# Fitting a helical minibinder to NedR

NedR is a putative transcriptional regulatory protein from an unclassified Arthrobacter. The site considered here is largely helical, a stretch of leucines, valines and aromatic rings bordered by charged side chains.

The target sequence, which may be a single domain: MDVRQALESGLIGSSMDVMTAEQLALIEEAVKRMEELAASGENFVAADAEFHRRLFEPLNNELLINLMGVFWKVYRKIHVEIGSDNEDLVATAAMHRSIYTAVATGDKLAAAELLNRHFDGIRRRISEAVAV

The starting minibinder, 83 residues long: SDEIRRFLMELLESLLFDIVEFEESGDEEIIDEILDEFEGFSDSELEQLIEMLEEIAEENPGLAPFAYRFISYFRRILRRRRQ

A model of the two together, with the target as the first chain:
């Protein structure tokens, strides 16, 4: 899928080039909330949405952010019954922590690879849901 | 930038493929809900999306009917706002 290739081609790297310390702190805030909710067995749909929004906000492109929001809402409508497993929540929060860590340490290749892996997991779950 | 625009085009194309699948499974209600999400987009955003959808329709004839469904909806929003 071309979305994965676009992310690997440096969109996250471009965001990292202009990201401020304040913006990075807001990304970690979303990760911390996901971790807290996962530990309680609670879903973190809102915190997940905030993570993705904050990750690309440094690019300062309102259309990109708003269109990504539509894409995530479509995902939610398909998966309303799927994302409640506590084990899945902890693994998902850990993936977001790994992405944040790559971003925080300036590792553009790792950040792109981890995002790509994250999106592959989302597409696979969407494909499985529609096929049922 | 050209990178951001390419990413936007790919997101739109991916969304249109989802719409094709929803229509084939008879999920017209979901399609309407997706279209409704764009009511909050600015005039400038809707105009940019129309241009991108026209490009997708030209490059991918199989997606053209779905691209023009979005274009028609966006043009209707813009007309309502100019009253």
């Amino acid at each position: 899928m071309d979305v994965r290739q676009a992310l690997e081609s440096g969109l996250i790297g471009s965001s990292m080039d202009v990201m401020t310390a304040e913006q990075l702190a807001l990304i970690e805030e979303a990760v911390k909330r996901m971790e807290e909710l996962a530990a309680s067995g609670e879903n973190f749909v809102a915190a997940d949405a905030e993570f993705h929004r904050r990750l690309f906000e440094p690019l300062n492109n309102e259309l990109l952010i708003n269109l990504m929001g539509v894409f995530w809402k479509v995902y939610r409508k398909i998966h309303v019954e799927i994302g409640s497993d506590n084990e899945d929540l902890v693994a998902t929060a850990a993936m977001h922590r790994s992405i944040y860590t790559a971003v925080a340490t300036g590792d553009k290749l790792a950040a792109a690879e981890l995002l790509n892996r994250h999106f592959d997991g989302i597409r696979r779950r969407i494909s499985e849901a529609v096929a049922v | 930038s050209d990178e951001i625009r390419r990413f936007l085009m790919e997101l739109l194309e991916s969304l249109l493929f989802d719409i094709v699948e929803f229509e084939e499974s008879g999920d017209e209600e979901i399609i309407d809900e997706i279209l409704d999400e764009f009511e909050g987009f600015s005039d400038s955003e809707l105009e940019q999306l129309i241009e991108m959808l026209e490009e997708i329709a030209e490059e991918n004839p199989g997606l053209a009917p779905f691209a023009y469904r979005f274009i028609s909806y966006f043009r209707r929003i813009l007309r309502r706002r100019r009253q």

All structures and binding effects described here were computed, and none was measured. Each mutant was made from the parent sequence, meaning the best design up to that point.

At the outset, the binder's first helix ran from the target's N-terminal region past L67 and F71 to I78. Its second helix lay against target V70, K73 and V74, while the following loop and third helix gathered around target L63.

## Around target L63, L67 and V70

The binder was altered by E3H+F38W+L49E, and its predicted grip on NedR was greatly loosened. No reliable bound arrangement emerged. Originally, binder E3 had hydrogen-bonded to target S14, F38 had rested against target L67 and V70, and L49 against target L63. A bulkier ring or a charge beside these nonpolar residues could be disruptive, but the three mutations could not be judged separately.

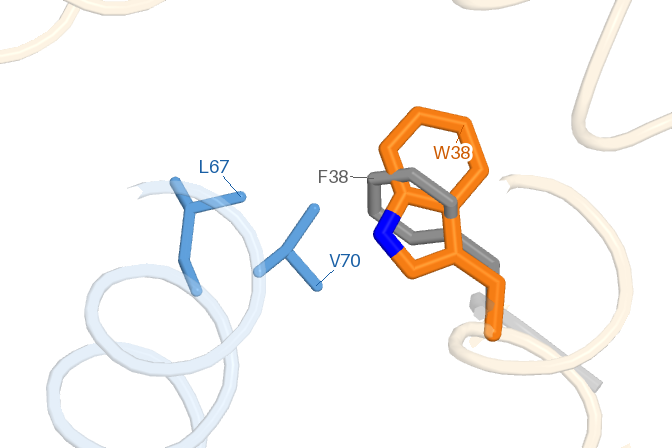
F38W laid onto the earlier design's pose, with the old side chain in gray, the new one in orange, and target L67 and V70 in blue. Here and below, any dashes link polar atoms that lie close in one sampled model; the text counts only contacts that most of the models share.

## Along the binder's first helix

Put simply, D18M made the binder stick more tightly in the prediction. The aspartate had only grazed target V74, whereas methionine settled among target F71, V74, Y75, I78 and I126. A carboxylate is costly to bury in such oily surroundings, and a long, flexible, nonpolar chain can adapt to them, which probably explains the gain. D18M was carried forward.

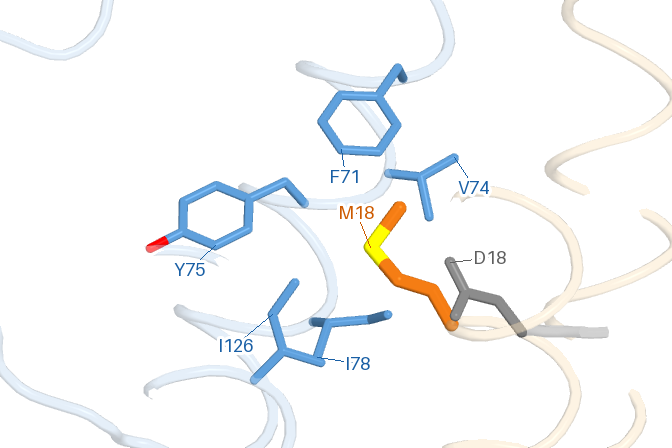
D18M with target F71, V74, Y75, I78 and I126.

The binder carrying E3Q roughly matched the parent sequence in predicted binding. Glutamate had touched target G10 and L11, hydrogen-bonding to the L11 backbone and to target S14. Glutamine kept only the G10 contact, so those bonds apparently added little, perhaps because water competes for them.

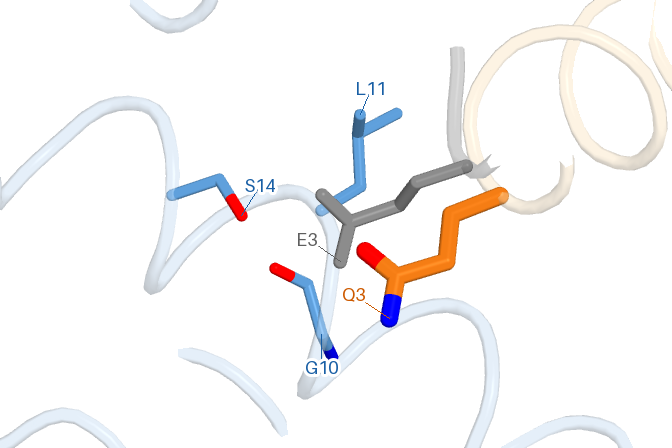
E3Q beside target G10, L11 and S14.

The F7A mutant, set against the parent sequence, was computed to be an equivalent binder. The ring had reached target L7, L11, L64 and M68, while alanine reached only L11. The contacts do not explain why removing so much nonpolar surface cost so little.

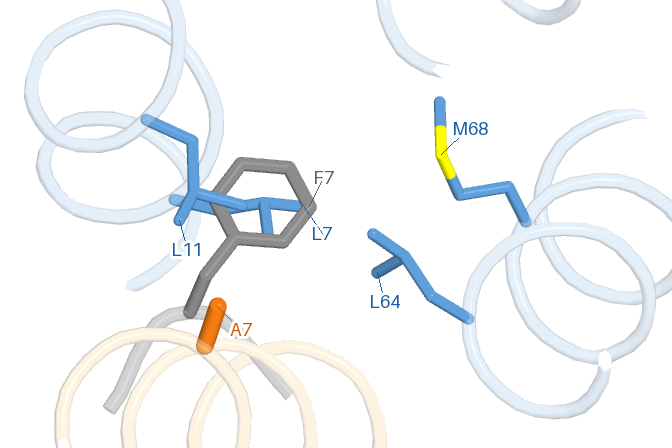
F7A with target L7, L11, L64 and M68.

With E13K+F22K+D27S, the modelled grip stayed about as it was. Binder K22 still lay against target I78, as lysine's hydrocarbon stem allows, but lost the phenylalanine's contacts with E81 and I82. Binder K13 merely brushed target M1, and D27S removed a negative charge near target E81. These effects may have been small or may have cancelled.

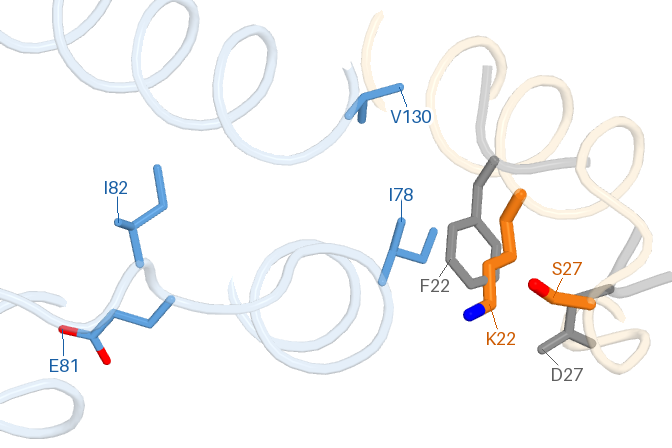
F22K and D27S with target I78, E81, I82 and V130.

S14L+F17L was predicted to make the binder stick more tightly. Binder S14 had hydrogen-bonded to target R123; leucine instead nestled against target F71, R123 and I126, extending the nonpolar patch used by binder M18. Position 17 went from no lasting contact to a faint touch on target I126 and V130. The contacts suggest that position 14 mattered more, though neither mutation was tried alone. Both joined the parent sequence.

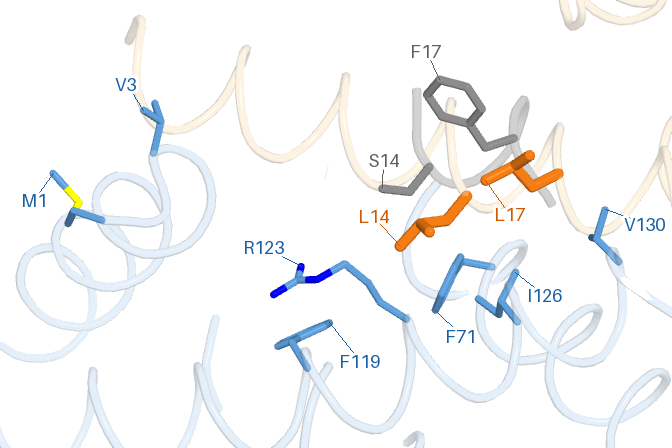
S14L+F17L among target residues including F71, R123, I126 and V130.

## Near target N61 and L63

Carrying I4E, the binder was on a par with the parent sequence in computed binding. Isoleucine had leaned on target N61, and glutamate kept that contact while adding a hydrogen bond to it. The new bond may only have repaid the cost of drawing a charged group partly out of water.

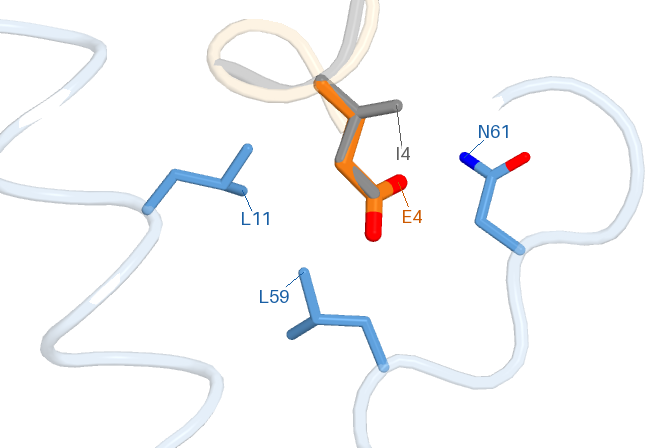
I4E beside target L11, L59 and N61.

Compared with the parent sequence, I4E+E10G was an equivalent binder in the model. Binder E4 again bonded to target N61. Removing the E10 side chain sacrificed a salt bridge to target R123 but also relieved a like-charge approach to target E8, plausibly an even trade. The glycine only skimmed the target's N-terminus, while binder F7 gained contacts with target V3, A6 and F56.

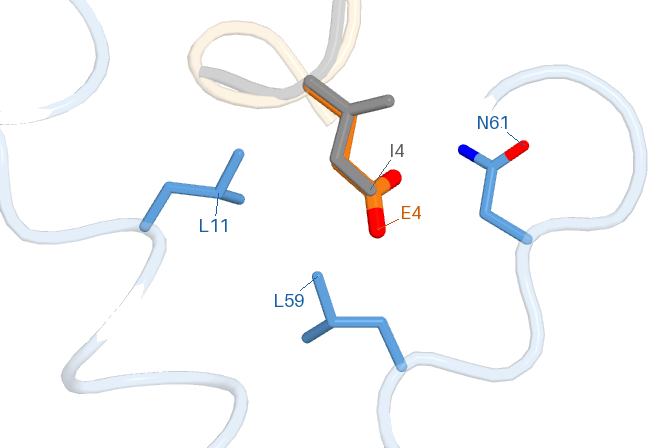
The I4E mutation of I4E+E10G, with target L11, L59 and N61.

The binder was next altered by L8I+L49K+M52L, which sharply loosened its predicted grip and left no trustworthy model of the complex. Binder L8 had sat against target L63, L64 and L67, with L49 also on L63 and M52 just grazing it. This mutant shared a feature with E3H+F38W+L49E: a charge at position 49. That position may need a nonpolar side chain, for the interface or the binder's own fold, but neither mutant isolated it.

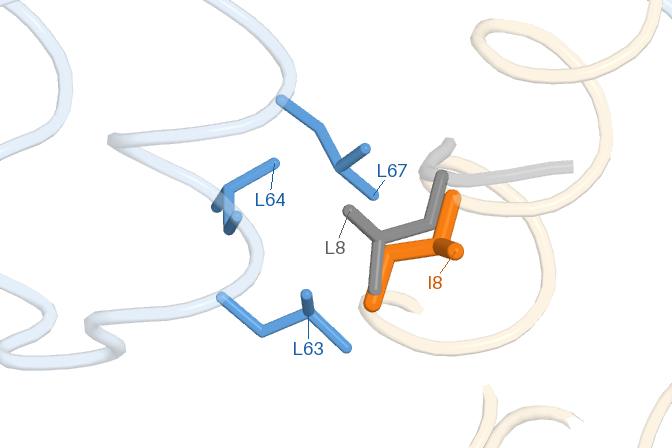
L8I with target L63, L64 and L67.

## The flanks near target K73, I78 and I126

In short, R6E+F22W left the binder sticking much as before in the prediction. Position 6 touched target L7 with either charge. Tryptophan at 22 retained target I78 but lost the phenylalanine's contact with K77, so the larger ring seemed to find no extra surface to use.

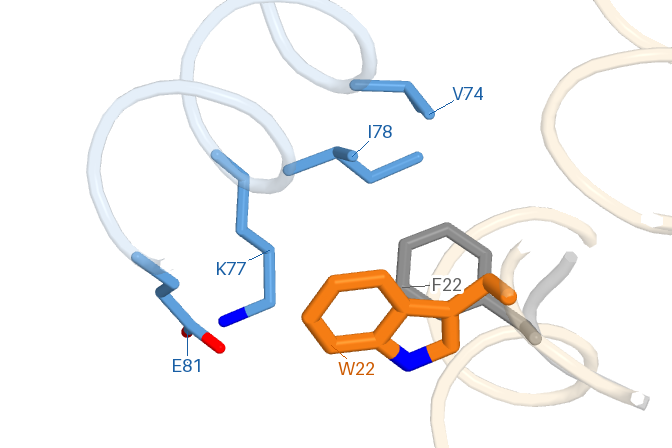
F22W with target V74, K77, I78 and E81.

The binder bearing E37G+M52K also kept pace with the parent sequence in modelled binding. Glycine gave up the glutamate's salt bridge to target K73 and most of its contact with V70, and lysine at 52 lost a marginal touch on target L63. Binder E33 gained contact with target K77. The bridge to K73 looked dispensable, as exposed salt bridges often are.

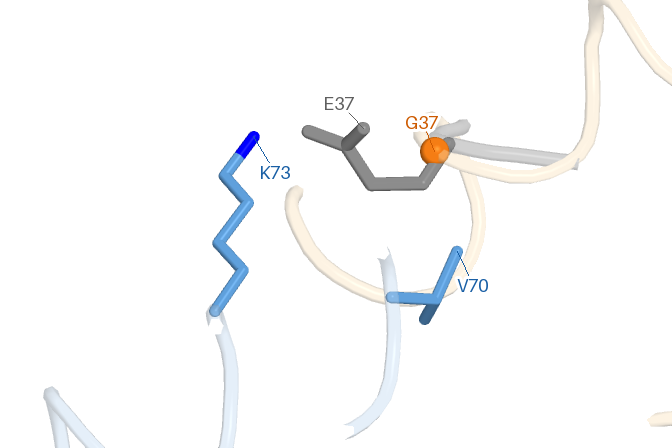
E37G beside target V70 and K73.

Set against the parent sequence, L17M was predicted to bind about equally well. Leucine had hovered at the edge of target I126 and V130, and methionine made firmer contact with I126. Binder L14 and M18 already reached that residue, which may have left little to gain.

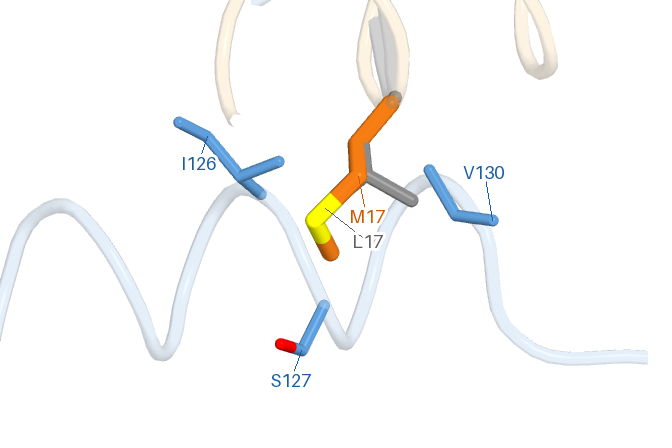
L17M with target I126, S127 and V130.

## Across target N66, V70 and F71

Changing the binder by L14V+F41M loosened its computed grip. The shorter valine kept target F71 but no longer reached R123 or I126. In the loop, binder F41 had covered target L63, N66, L67 and V70, whereas methionine held only N66. Salt bridges from binder E10 to target R123 and from binder E33 to target K77 also disappeared. Both mutations shed nonpolar contact, so this mutant alone could not assign the loss.

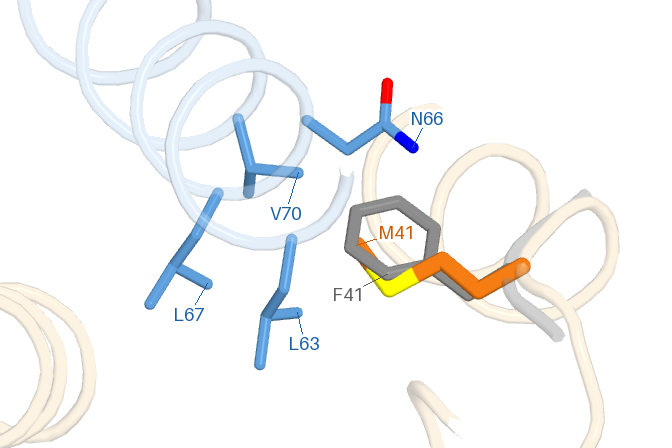
F41M with target L63, N66, L67 and V70.

Put simply, E37Y was expected to leave the binder sticking just as before. Tyrosine preserved the contacts with target V70 and K73 and added V74, but could not form the salt bridge to K73. With glutamate, glycine and tyrosine all accommodated, position 37 appeared to be permissive.

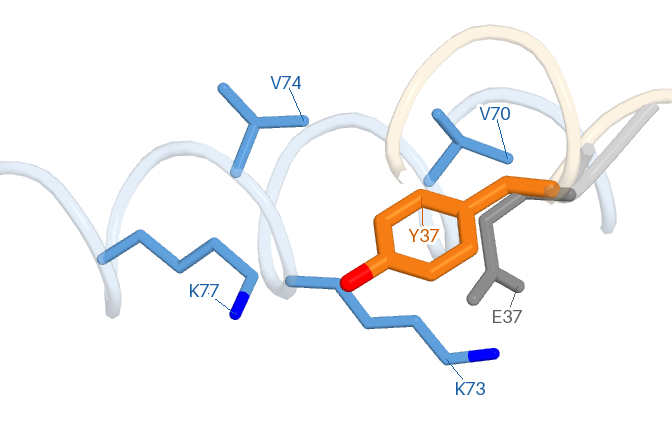
E37Y with target V70, K73, V74 and K77.

The binder carrying F41W came out level with the parent sequence in predicted binding. Tryptophan covered target L63, N66, L67 and V70, just as phenylalanine had. Elsewhere, binder E13 gained a salt bridge to target R4, and binder E45 lost its hydrogen bond to the target L63 backbone. Either aromatic ring seemed able to do the same job.

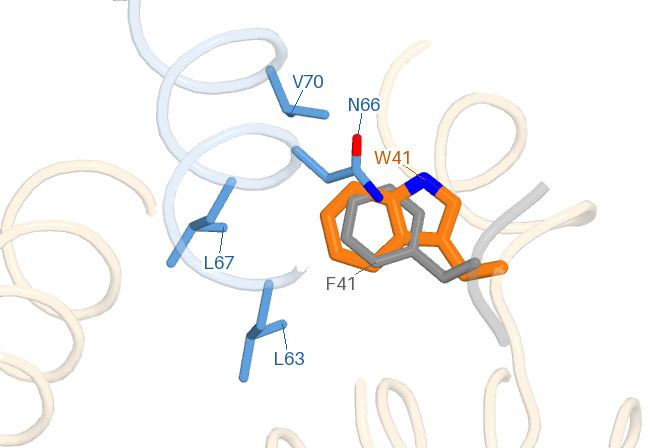
F41W beside target L63, N66, L67 and V70.

The L14Q mutant was a weaker binder than the parent sequence in the model. Glutamine only brushed target F71 and R123 and lost I126, and the bridge from binder E10 to R123 went too. This single mutation isolated position 14. Glutamine is no shorter than leucine, so its polar amide was probably a poor match for the nonpolar patch.

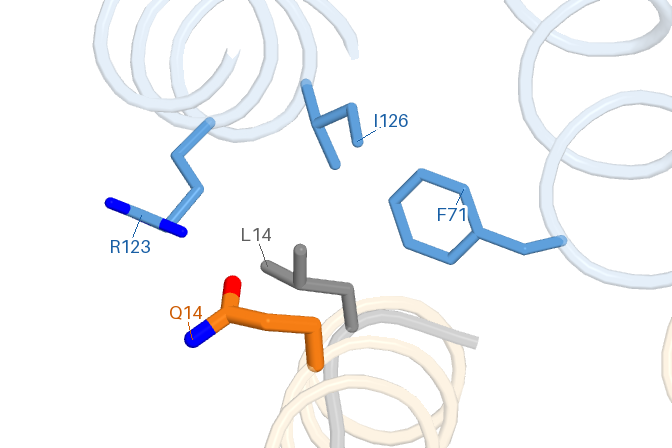
L14Q with target F71, R123 and I126.

After L17M+F41M+L49V, the predicted grip was essentially unchanged. Binder M17 met target I126, V49 preserved the nonpolar contact with target L63, and M41 again retreated to target N66. Because F41M was tolerated here, L14V became the likelier cause of the earlier L14V+F41M loss. Valine's acceptance at 49 also fitted the idea that this position needs nonpolar character more than leucine itself.

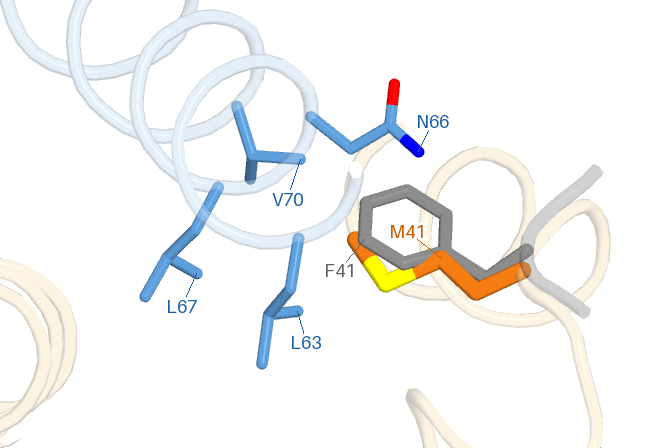
The F41M mutation of L17M+F41M+L49V, with target L63, N66, L67 and V70.

## The first helix's target-facing side

R6E+L8V+L15V made the binder stick more tightly, according to the prediction. Valine at 8 kept the leucine's contacts with target L63, L64 and L67, while position 15 switched from target V74 to F71. Position 6 let go of target L7, binder I4 gained target L64, and binder E3 lost its bond to target S14.

Smaller side chains may have let the helix seat differently. R6E had brought no gain alongside F22W, which hints at the valines, but no mutation here was tested alone. All three were carried forward.

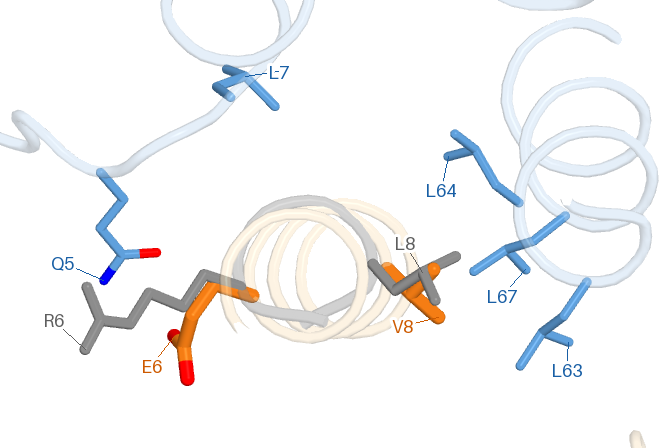
L8V and R6E with target Q5, L7, L63, L64 and L67.

The binder carrying F7M+F22W fell short of this new parent sequence in computed binding. Methionine kept target L11, F56 and L64 but lost E8, while tryptophan kept target I78 and exchanged K77 for E81 and I82. The contacts offer no clear explanation. F7A and F22W had each been tolerated in earlier backgrounds, so the cost may depend on the pairing or on the altered helix.

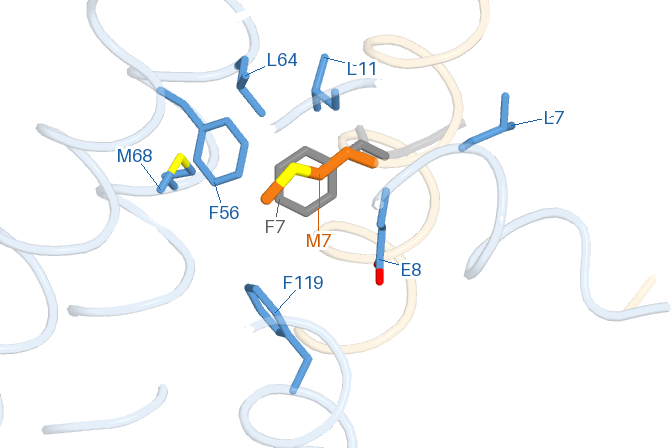
F7M among target residues including E8, L11, F56 and L64.

## The whole interface

The best design overall was R6E+L8V+S14L+L15V+F17L+D18M. It was predicted to bind far better than the starting design, and its interface was modelled with confidence.

Its sequence: SDEIREFVMELLELVLLMIVEFEESGDEEIIDEILDEFEGFSDSELEQLIEMLEEIAEENPGLAPFAYRFISYFRRILRRRRQ

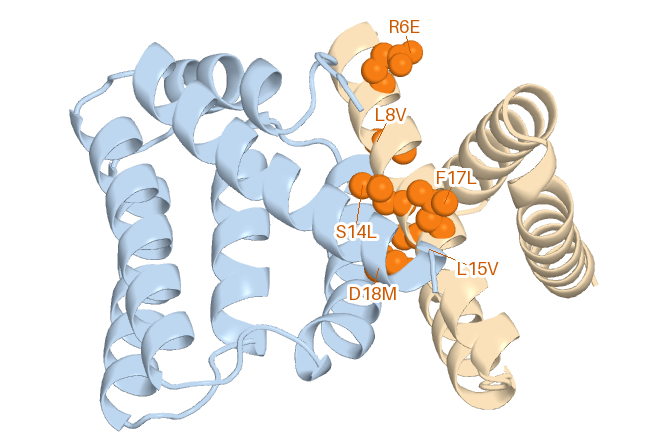
The final complex, with the target in pale blue, the binder in pale orange, and side chains that differ from the start as orange spheres.

## What NedR wants from a binder

Above all, the predictions favored nonpolar side chains against target F71 and I126. Binder position 18 did better with methionine, which also reached target V74, Y75 and I78, than with aspartate. Position 14 did best with leucine; designs with serine, glutamine or the shorter valine fared worse, although only glutamine was compared in isolation.

Along the same helix, the favored design placed valines at 8 and 15, with binder I4, F7, L11 and L12 completing a hydrophobic strip over target L64, L67 and their neighbors. Binder F38, F41 and L49 covered target L63, L67 and V70, with room for tryptophan or methionine at 41 and valine at 49. Polar contacts from positions 3, 4, 10 and 37 could be added or lost with little predicted effect.

The predictions argued against polar side chains at 14 and 18. More tentatively, since the evidence came from combined mutations, they argued against a charge at 49 and against pairing methionine at 7 with tryptophan at 22. Extra bulk alone was not rewarded: the favored side chains were nonpolar and sized to the surface they met.